Antibody substitutions against a CPCC domain protein

The target is a cysteine-rich CPCC domain-containing protein from Oscillospiraceae.

Target sequence: MKMKCACCGQGTVAEEYDICPVCGWEKDNVQEKFIGFAGGANRLCLAEAREMFRETGYSDERSESEK

Starting antibody Fv, numbered sequentially along each chain: VH: QVQLPESGPRLVKPSETLSLTCSVSGESISSRGAYWTWIRQHPGKGLEWIGNIRDSGRTYYSPSLKTRLTISIDTSKNQFYLRLNSATAADTAVYYCARGGGLRTRYEPDLGGMGVWGQGTTVTVSS VL: DIVMTQSPLSLPVTPGEPASISCRSSQSHLDDDEEPALDWYLQKPGQSPQLLIYLVSIRASGVPDRFSGSGSGTYFTLKISRVEAEDVGVYYCMQIGPYYNTFGQGTKVEIK

This is the structural model for those sequences.
């Protein structure tokens, strides 16, 4: 079943470990329930990734060359 | 089997920097998703979380210690470090390092907390 | 800053009886559908701490099934269904936040 990305609310993902095409967040049911937990599929916890998305448009840091 | 011996001076003078090393064996300190943690326990008291560092170098610090605290990693030595500036008697404690987290994979998801702990090292801050 | 408060601070038990330890968070800044992550640790006399429960309710490898964790929001519980002599020690909860973690003050479990 398709649903909106938990990080950005814009992209569409369907299954756990799908990567959001908009912000790059990898769907992780544990990190999406426990938003302060950084031990899952993504380097940042969901709370941090949401802040990163608001600032940069991506769920995690980008290299300097990608600006 | 992962082991995490702590090392460093057992006596630190007030105002000096408290410096400890955690040597990681049985696993690369660069393991994806792992976080390397410092915890301390004051005499007769409970556990206090100090901070951790991820394989990426990203650090997370206790608010009460943040202004004096640096946690760093040396991947070539497979070690991570604690530096606590301007030591006082209140920093006297047993210091532990611990390994938590881990990268989830479709084969072996590892979402646990701090599953491996060092034996602890006592640091006394006294003149 | 988040403070974790455990109750009771001292828990004398009789072997074979159940035991329960609570852990309460001072604040919750989470949205309605979000939960704080929380671990439980045991420090047996003379030993380093060991992980019992992570993510509120998941037992760590090798932990007996007499230990269970539950809770949500600001209130969490560790239960031991039948206390054994080897269960003595100090139990700590730890909240996992997005920016820092916090231990509770500990609950000392000892045999009456």
């Amino acid at each position: 079943m398709k649903m909106k990305c938990a990080c950005c609310g814009q992209g569409t993902v369907a299954e756990e470990y799908d990567i959001c095409p908009v912000c790059g967040w990898e769907k992780d049911n544990v990190q999406e329930k426990f938003i302060g937990f950084a031990g899952g599929a993504n380097r940042l916890c969901l709370a941090e990734a949401r802040e990163m998305f608001r600032e940069t448009g991506y769920s995690d840091e980008r290299s300097e060359s990608e600006k | 089997q992962v082991q995490l011996p702590e090392s460093g001076p057992r006596l630190v003078k007030p105002s000096e920097t408290l410096s400890l090393t955690c040597s990681v064996s049985g696993e690369s300190i660069s393991s994806r998703g792992a976080y390397w943690t410092w915890i301390r326990q004051h005499p007769g008291k409970g556990l206090e979380w100090i901070g951790n560092i991820r394989d990426s170098g990203r650090t997370y610090y206790s608010p009460s210690l943040k202004t004096r605290l640096t946690i760093s990693i040396d991947t070539s030595k497979n070690q991570f470090y604690l530096r606590l500036n301007s030591a006082t008697a209140a920093d006297t404690a047993v210091y532990y390092c611990a390994r938590g987290g881990g990268l989830r994979t479709r084969y072996e998801p590892d979402l646990g907390g701090m599953g491996v702990w060092g034996q602890g090292t006592t640091v006394t801050v006294s003149s | 800053d988040i403070v974790m408060t455990q109750s009771p601070l001292s828990l004398p038990v009789t072997p074979g009886e159940p035991a329960s330890i609570s852990c309460r968070s001072s604040q919750s800044h989470l949205d309605d559908d979000e939960e704080p992550a929380l671990d439980w640790y045991l420090q047996k006399p003379g030993q380093s701490p060991q992980l019992l429960i992570y993510l509120v309710s998941i037992r760590a490898s090798g932990v007996p099934d007499r230990f269970s964790g539950s809770g949500s929001g600001t209130y969490f519980t560790l239960k031991i269904s039948r206390v054994e002599a080897e269960d003595v020690g100090v139990y700590y909860c730890m909240q996992i936040g997005p920016y820092y973690n916090t231990f509770g003050q500990g609950t000392k479990v000892e045999i009456k």

All structures and binding outcomes here are computed predictions, untested by experiment.

The first variant, heavy Gly102Tyr + light Leu55Gln, ranks worse than the starting design, which remains the parent sequence. Light Leu55 in CDR-L2 lies against target Val30, Phe34 and Phe37, a hydrophobic patch that probably suits polar glutamine poorly. The variant has no reliable pose, however, and either substitution could be responsible.

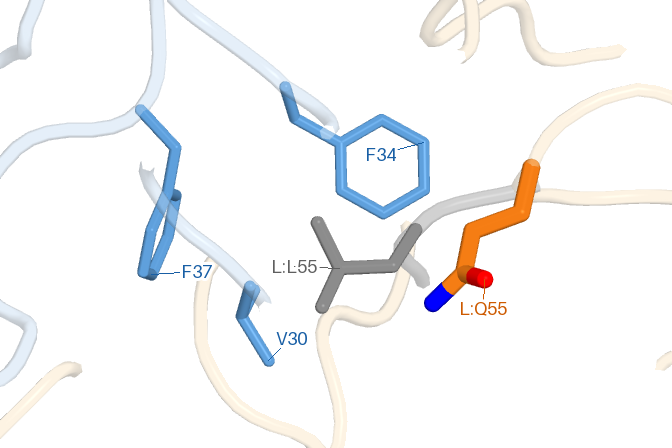
Light Leu55Gln, with the old side chain gray, the new one orange, and target Val30, Phe34 and Phe37 blue. Each close-up shows one of several predicted models, with close polar atoms joined by dashes; some don't hold up in repeat predictions, and the text doesn't count them.

Light Tyr99Phe, in CDR-L3, leaves predicted affinity about the same and is not kept. Removing the hydroxyl costs a hydrogen bond to target Glu51, and the ring only grazes that residue and target Ala47. The bond seems to contribute little.

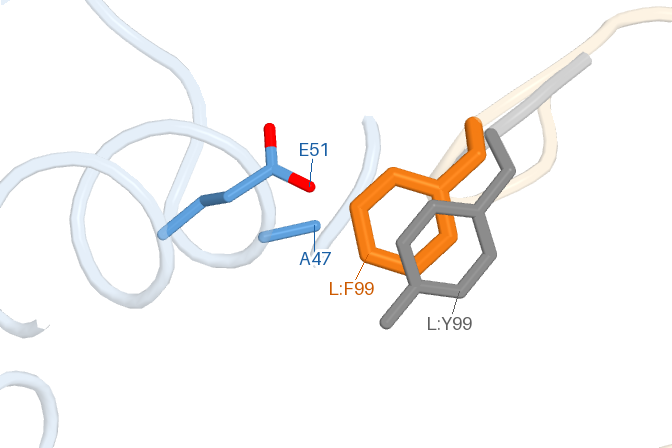
Light Tyr99Phe near target Ala47 and Glu51, with the old binder overlaid on the new pose.

Heavy Ser56Gly, in CDR-H2, is predicted to boost binding and enters the parent sequence. Serine hydrogen-bonds to target Arg43, whereas glycine hardly reaches it, so the contacts do not explain the gain.

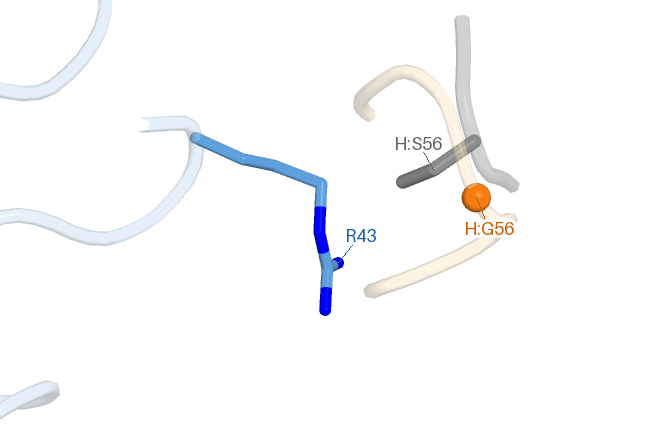
Heavy Ser56Gly beside target Arg43.

Heavy Arg54Phe + heavy Arg104Tyr ranks far worse and is discarded, with no dependable pose. Heavy Arg54 in CDR-H2 bonds to the backbone of target Arg43 and pairs with target Glu48. Heavy Arg104 in CDR-H3 forms salt bridges with target Glu16 and Asp28 and a hydrogen bond with target Tyr17. Neutral rings cannot replace these charge pairs, a plausible cause, though neither substitution is isolated.

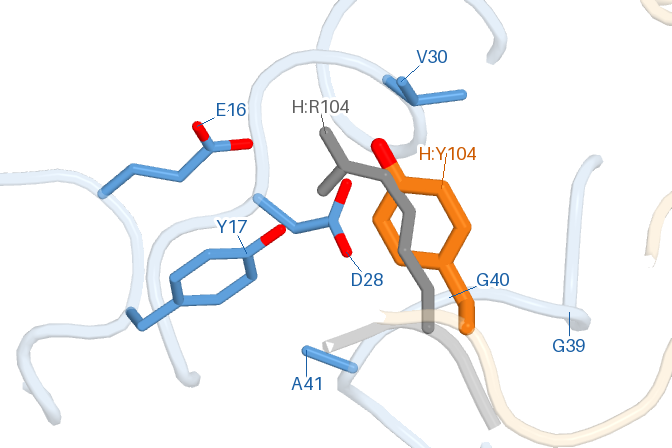
Heavy Arg104Tyr among target Glu16, Tyr17, Asp28, Val30 and Gly40.

With light Gly97Gln, in CDR-L3, the ranking is essentially unchanged and the parent sequence stays. Both residues merely brush target Gly36, so the longer side chain finds no partner. Elsewhere, heavy Arg58 loses its salt bridge with target Glu48 at no evident cost.

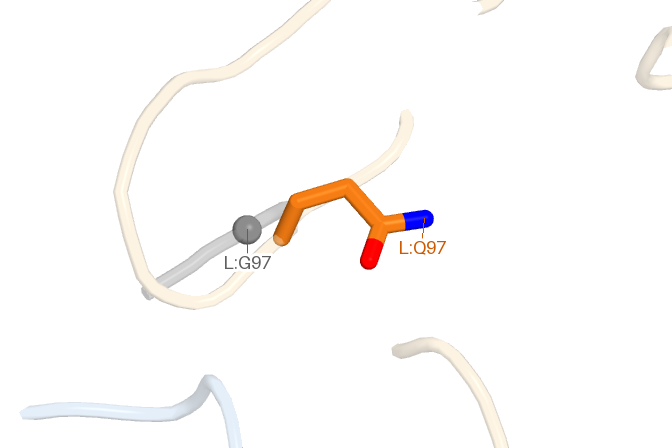
Light Gly97Gln, with no target residue near enough to draw.

Heavy Gly102Tyr + heavy Thr105Asp + light Ile96Leu underperforms in silico and is dropped. In CDR-H3, the tyrosine adds packing against target Phe37, Gly39 and Gly40, while the aspartate loses threonine's faint contact with target Tyr17. Light position 96 still skims target Gly36. Heavy Arg104 loses its salt bridge to target Glu16 and its backbone bond to target Gly40, which may outweigh the new packing.

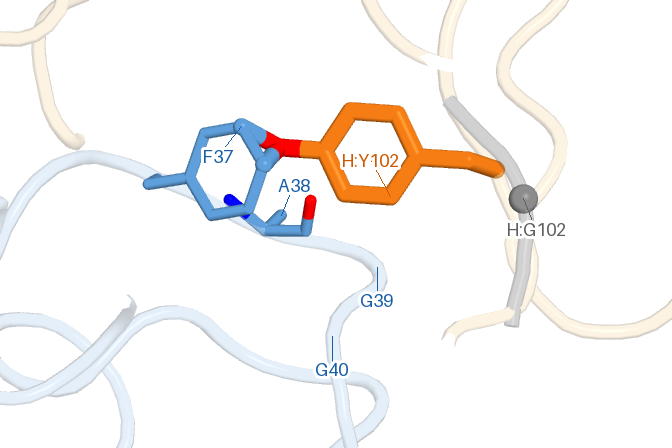
Heavy Gly102Tyr with target Phe37, Ala38, Gly39 and Gly40.

Heavy Gly56Tyr + heavy Gly102Leu + heavy Leu111Tyr is predicted to diminish binding, so the parent sequence stands. Replacing marginal contacts, heavy Tyr56 rests on target Arg43 and heavy Tyr111 on target Val30, while heavy Leu102 scarcely meets target Gly39. These contacts offer no clear reason for the decline.

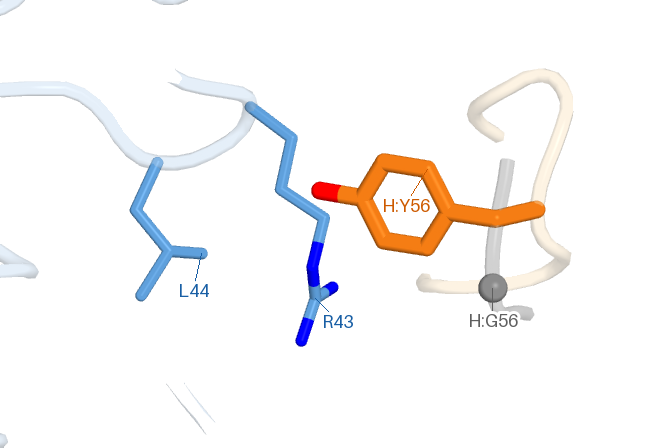
Heavy Gly56Tyr near target Arg43 and Leu44.

Heavy Gly102Ser ranks level with the parent sequence and is not adopted. Glycine only grazes target Gly39 and Gly40, whereas serine packs against target Phe37. Heavy Arg104 loses its backbone bond to target Gly40, so the effects may cancel.

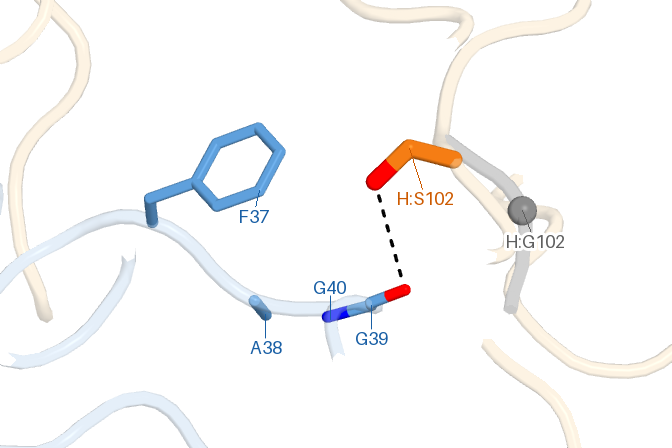
Heavy Gly102Ser with target Phe37, Ala38, Gly39 and Gly40.

For heavy Tyr35Leu, in CDR-H1, predicted affinity holds steady and the parent sequence is retained. Tyrosine has no lasting target contact and leucine just reaches target Ala38, suggesting a peripheral position. Nearby, heavy Arg54 gains packing on target Leu44 but approaches the like charge of target Arg43.

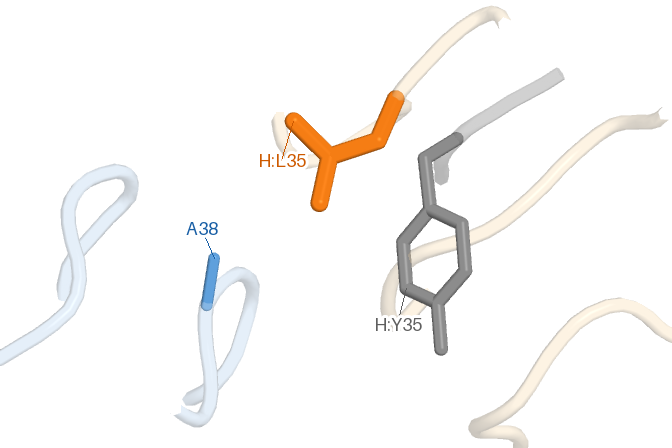
Heavy Tyr35Leu near target Ala38.

Light Pro36Phe, in CDR-L1, is predicted to stabilize the complex and is carried forward. Proline makes only glancing contact with target Phe34, while phenylalanine lies against target Ile35 and Gly36. Light Glu35 also gains a backbone hydrogen bond with target Ile35. The ring probably buries hydrophobic surface, and removing proline may let the loop settle closer.

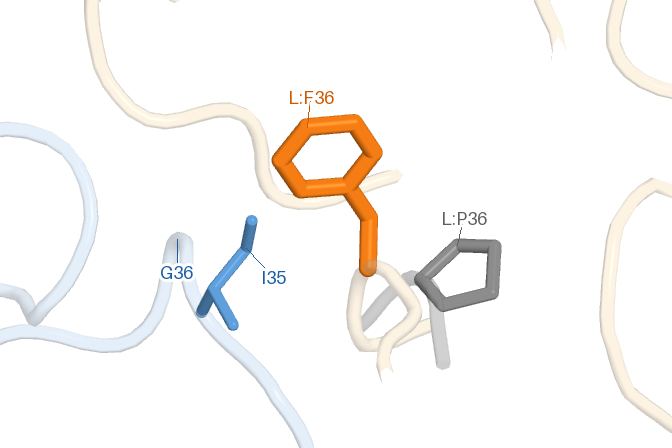
Light Pro36Phe with target Ile35 and Gly36.

With heavy Tyr60Leu + light Ala37Glu, predicted affinity is far lower, and neither is kept. Heavy Tyr60 in CDR-H2 packs against and hydrogen-bonds to target Glu48, and leucine does neither. Light Ala37 sits on target Phe34, whereas glutamate brings a charge against target Phe37. Three hydrogen bonds elsewhere also disappear, with one gained. Both the lost tyrosine and the charge on an aromatic patch could contribute.

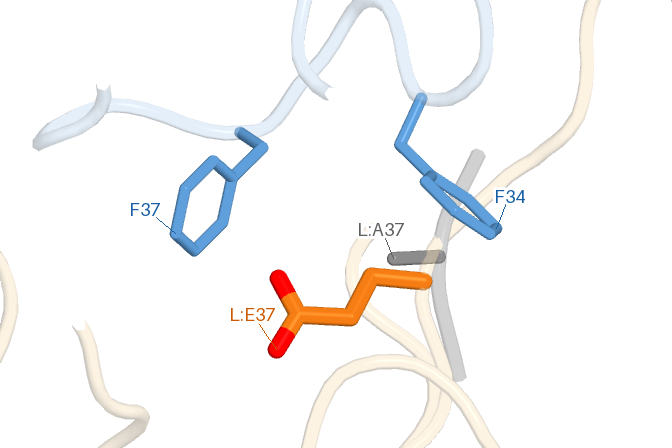
Light Ala37Glu beside target Phe34 and Phe37.

Light Pro98Lys, in CDR-L3, is predicted to destabilize the complex and is set aside. Lysine keeps proline's contact with target Ala47 and adds a salt bridge to target Glu51, but gives up target Gly36. Heavy-chain contacts around target Arg43 and Leu44 also rearrange. Proline's compact, rigid ring may matter more than an added charge pair.

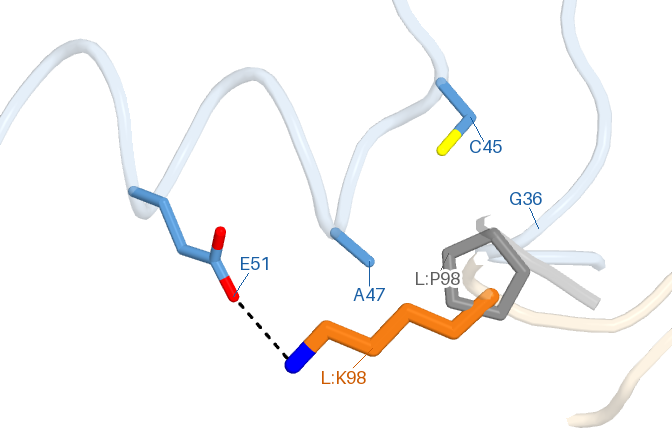
Light Pro98Lys among target Gly36, Cys45, Ala47 and Glu51.

Heavy Arg54Phe + heavy Gly102Thr outperforms in silico and becomes the parent sequence. Phenylalanine trades arginine's bond to the target Arg43 backbone for packing on target Ala38. Threonine packs against target Gly39, which glycine only grazes, and hydrogen-bonds to its backbone. Heavy Leu103 and light Ile96 gain contacts with target Val30 and Phe37, respectively. Together these apparently outweigh heavy Arg104 losing its bonds to target Glu16, Tyr17 and Asp28. Since heavy Phe54 is acceptable here, heavy Arg104Tyr becomes the likelier cause of the earlier pair's steep drop.

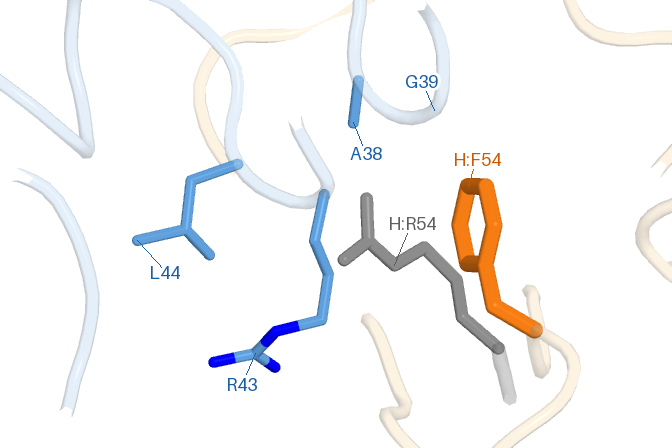
Heavy Arg54Phe with target Ala38, Gly39, Arg43 and Leu44.

Light Asp31Glu, in CDR-L1, performs about equally in silico and is left out. Neither acidic side chain holds a target contact, so the extra length presumably matters little.

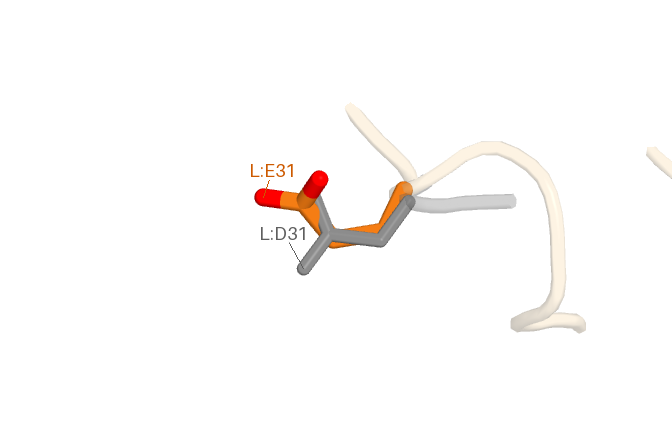
Light Asp31Glu, with no target residue close enough to show.

Heavy Gly56Ser + heavy Gly112Pro + light Val56Ile ranks about the same, leaving the parent sequence in place. Neither glycine contacts the target steadily. Proline adds packing on target Phe37, and serine brushes target Arg43 without its original hydrogen bond. Isoleucine, like valine, meets target Phe34. Opposing effects could be hidden in this combination.

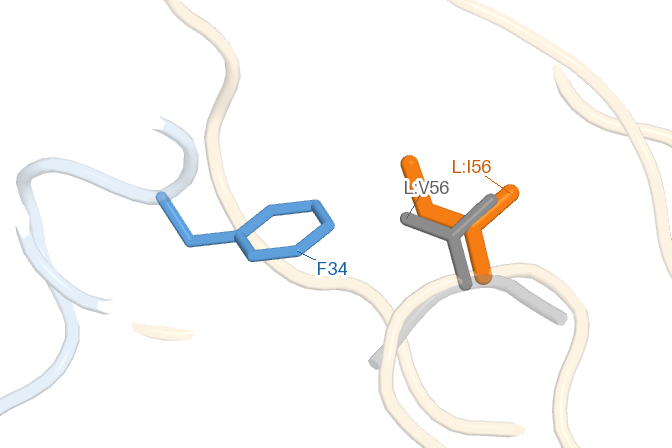
Light Val56Ile, from the triple substitution, beside target Phe34.

Light Val56Ile alone makes no appreciable difference to predicted affinity and is not retained. This CDR-L2 position still lies against target Phe34 and seems to have room for one more carbon, although light Ile96 loses its packing on target Phe37.

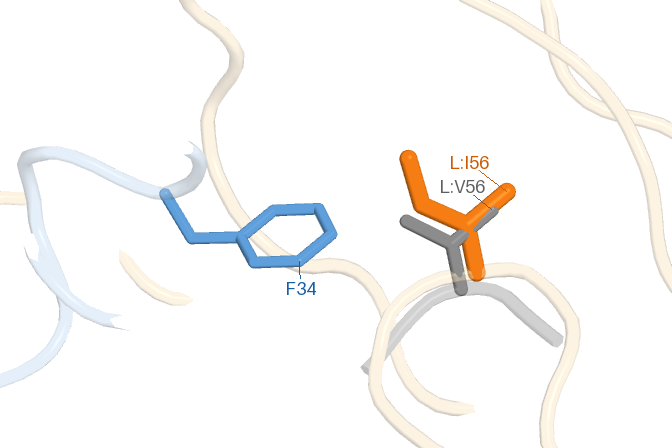
Light Val56Ile beside target Phe34.

Light Val56Phe is predicted to diminish binding sharply, so valine stays. No trustworthy pose emerges. Since valine and isoleucine both fit against target Phe34, the aromatic ring is probably too bulky or unsuitably shaped for the space.

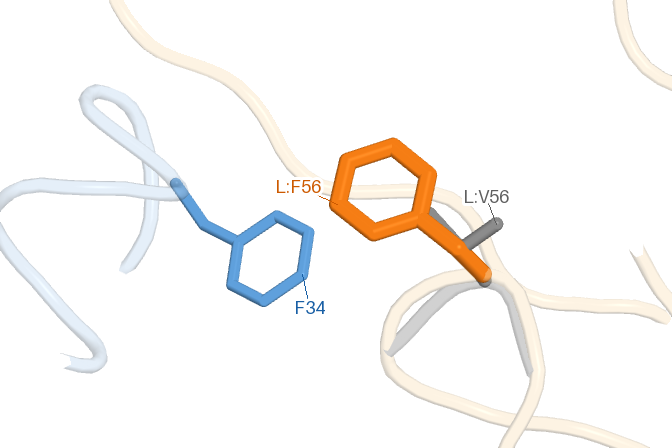
Light Val56Phe near target Phe34, with the variant overlaid on the earlier design's pose.

Heavy Tyr107Arg + heavy Leu111Val + light Gly97Ser ranks better and becomes the parent sequence. Heavy position 107 has no steady target contact before or after, valine just reaches target Phe37, and serine skims target Gly36 as glycine does. The benefit looks indirect: heavy Arg104 regains its bonds to target Glu16 and Tyr17, and heavy Thr102 adds a backbone bond to target Gly40, although heavy Leu103 releases target Val30. No single substitution can be credited.

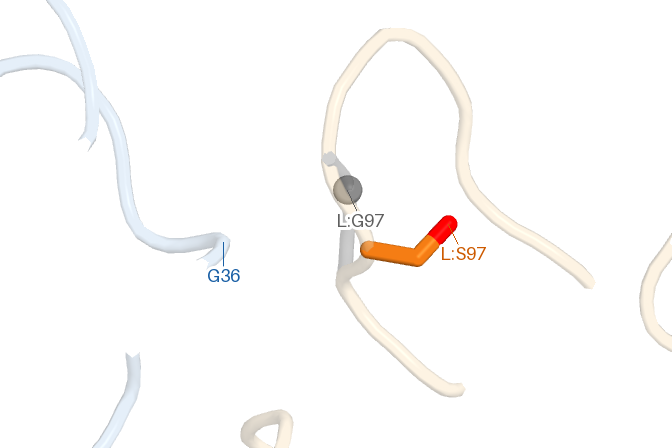
Light Gly97Ser near target Gly36.

The best design overall ranks far better than the start. It carries heavy Arg54Phe + Ser56Gly + Gly102Thr + Tyr107Arg + Leu111Val and light Pro36Phe + Gly97Ser.

Final sequence: VH: QVQLPESGPRLVKPSETLSLTCSVSGESISSRGAYWTWIRQHPGKGLEWIGNIFDGGRTYYSPSLKTRLTISIDTSKNQFYLRLNSATAADTAVYYCARGGTLRTRREPDVGGMGVWGQGTTVTVSS VL: DIVMTQSPLSLPVTPGEPASISCRSSQSHLDDDEEFALDWYLQKPGQSPQLLIYLVSIRASGVPDRFSGSGSGTYFTLKISRVEAEDVGVYYCMQISPYYNTFGQGTKVEIK

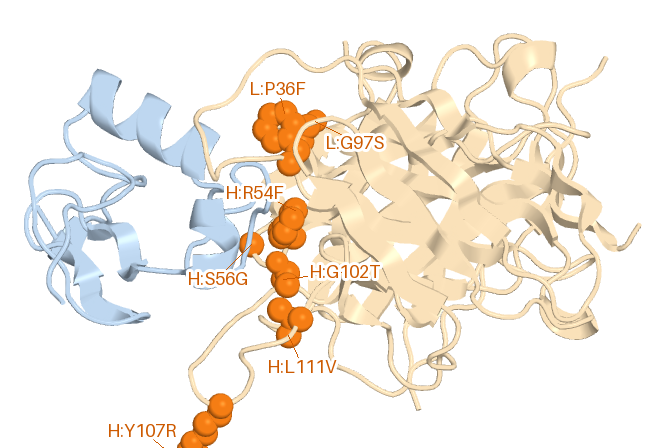
The final complex, with the target pale blue, the binder pale orange and side chains that differ from the start as orange spheres.

The predictions favor a light chain that covers target Val30, Phe34, Ile35 and Phe37 with hydrophobic side chains, supplied by light Leu30, Phe36, Ala37, Leu55, Val56 and Ile96. Shape matters: phenylalanine helps at light 36, whereas light 56 takes valine or isoleucine. Around this patch, light Glu34 pairs with target Arg50, light Glu35 provides backbone bonds, and light Pro98 fits against target Gly36, Cys45 and Ala47.

In the heavy chain, they favor arginine at 104, facing target Glu16 and Asp28, and tyrosine at 60, bonding to target Glu48, though both inferences rest on paired substitutions. Heavy Arg58 lies along target Arg43 and Leu44, with glycine preferred at heavy 56. Heavy Phe54 and the small, polar heavy Thr102 together suit the target loop from Ala38 to Gly40.

The predictions argue against phenylalanine at light 56 and lysine at light 98. With less certainty, because the evidence comes from combinations, they also disfavor polar or charged side chains at light 37 and 55, and bulky ones at heavy 56 and 102.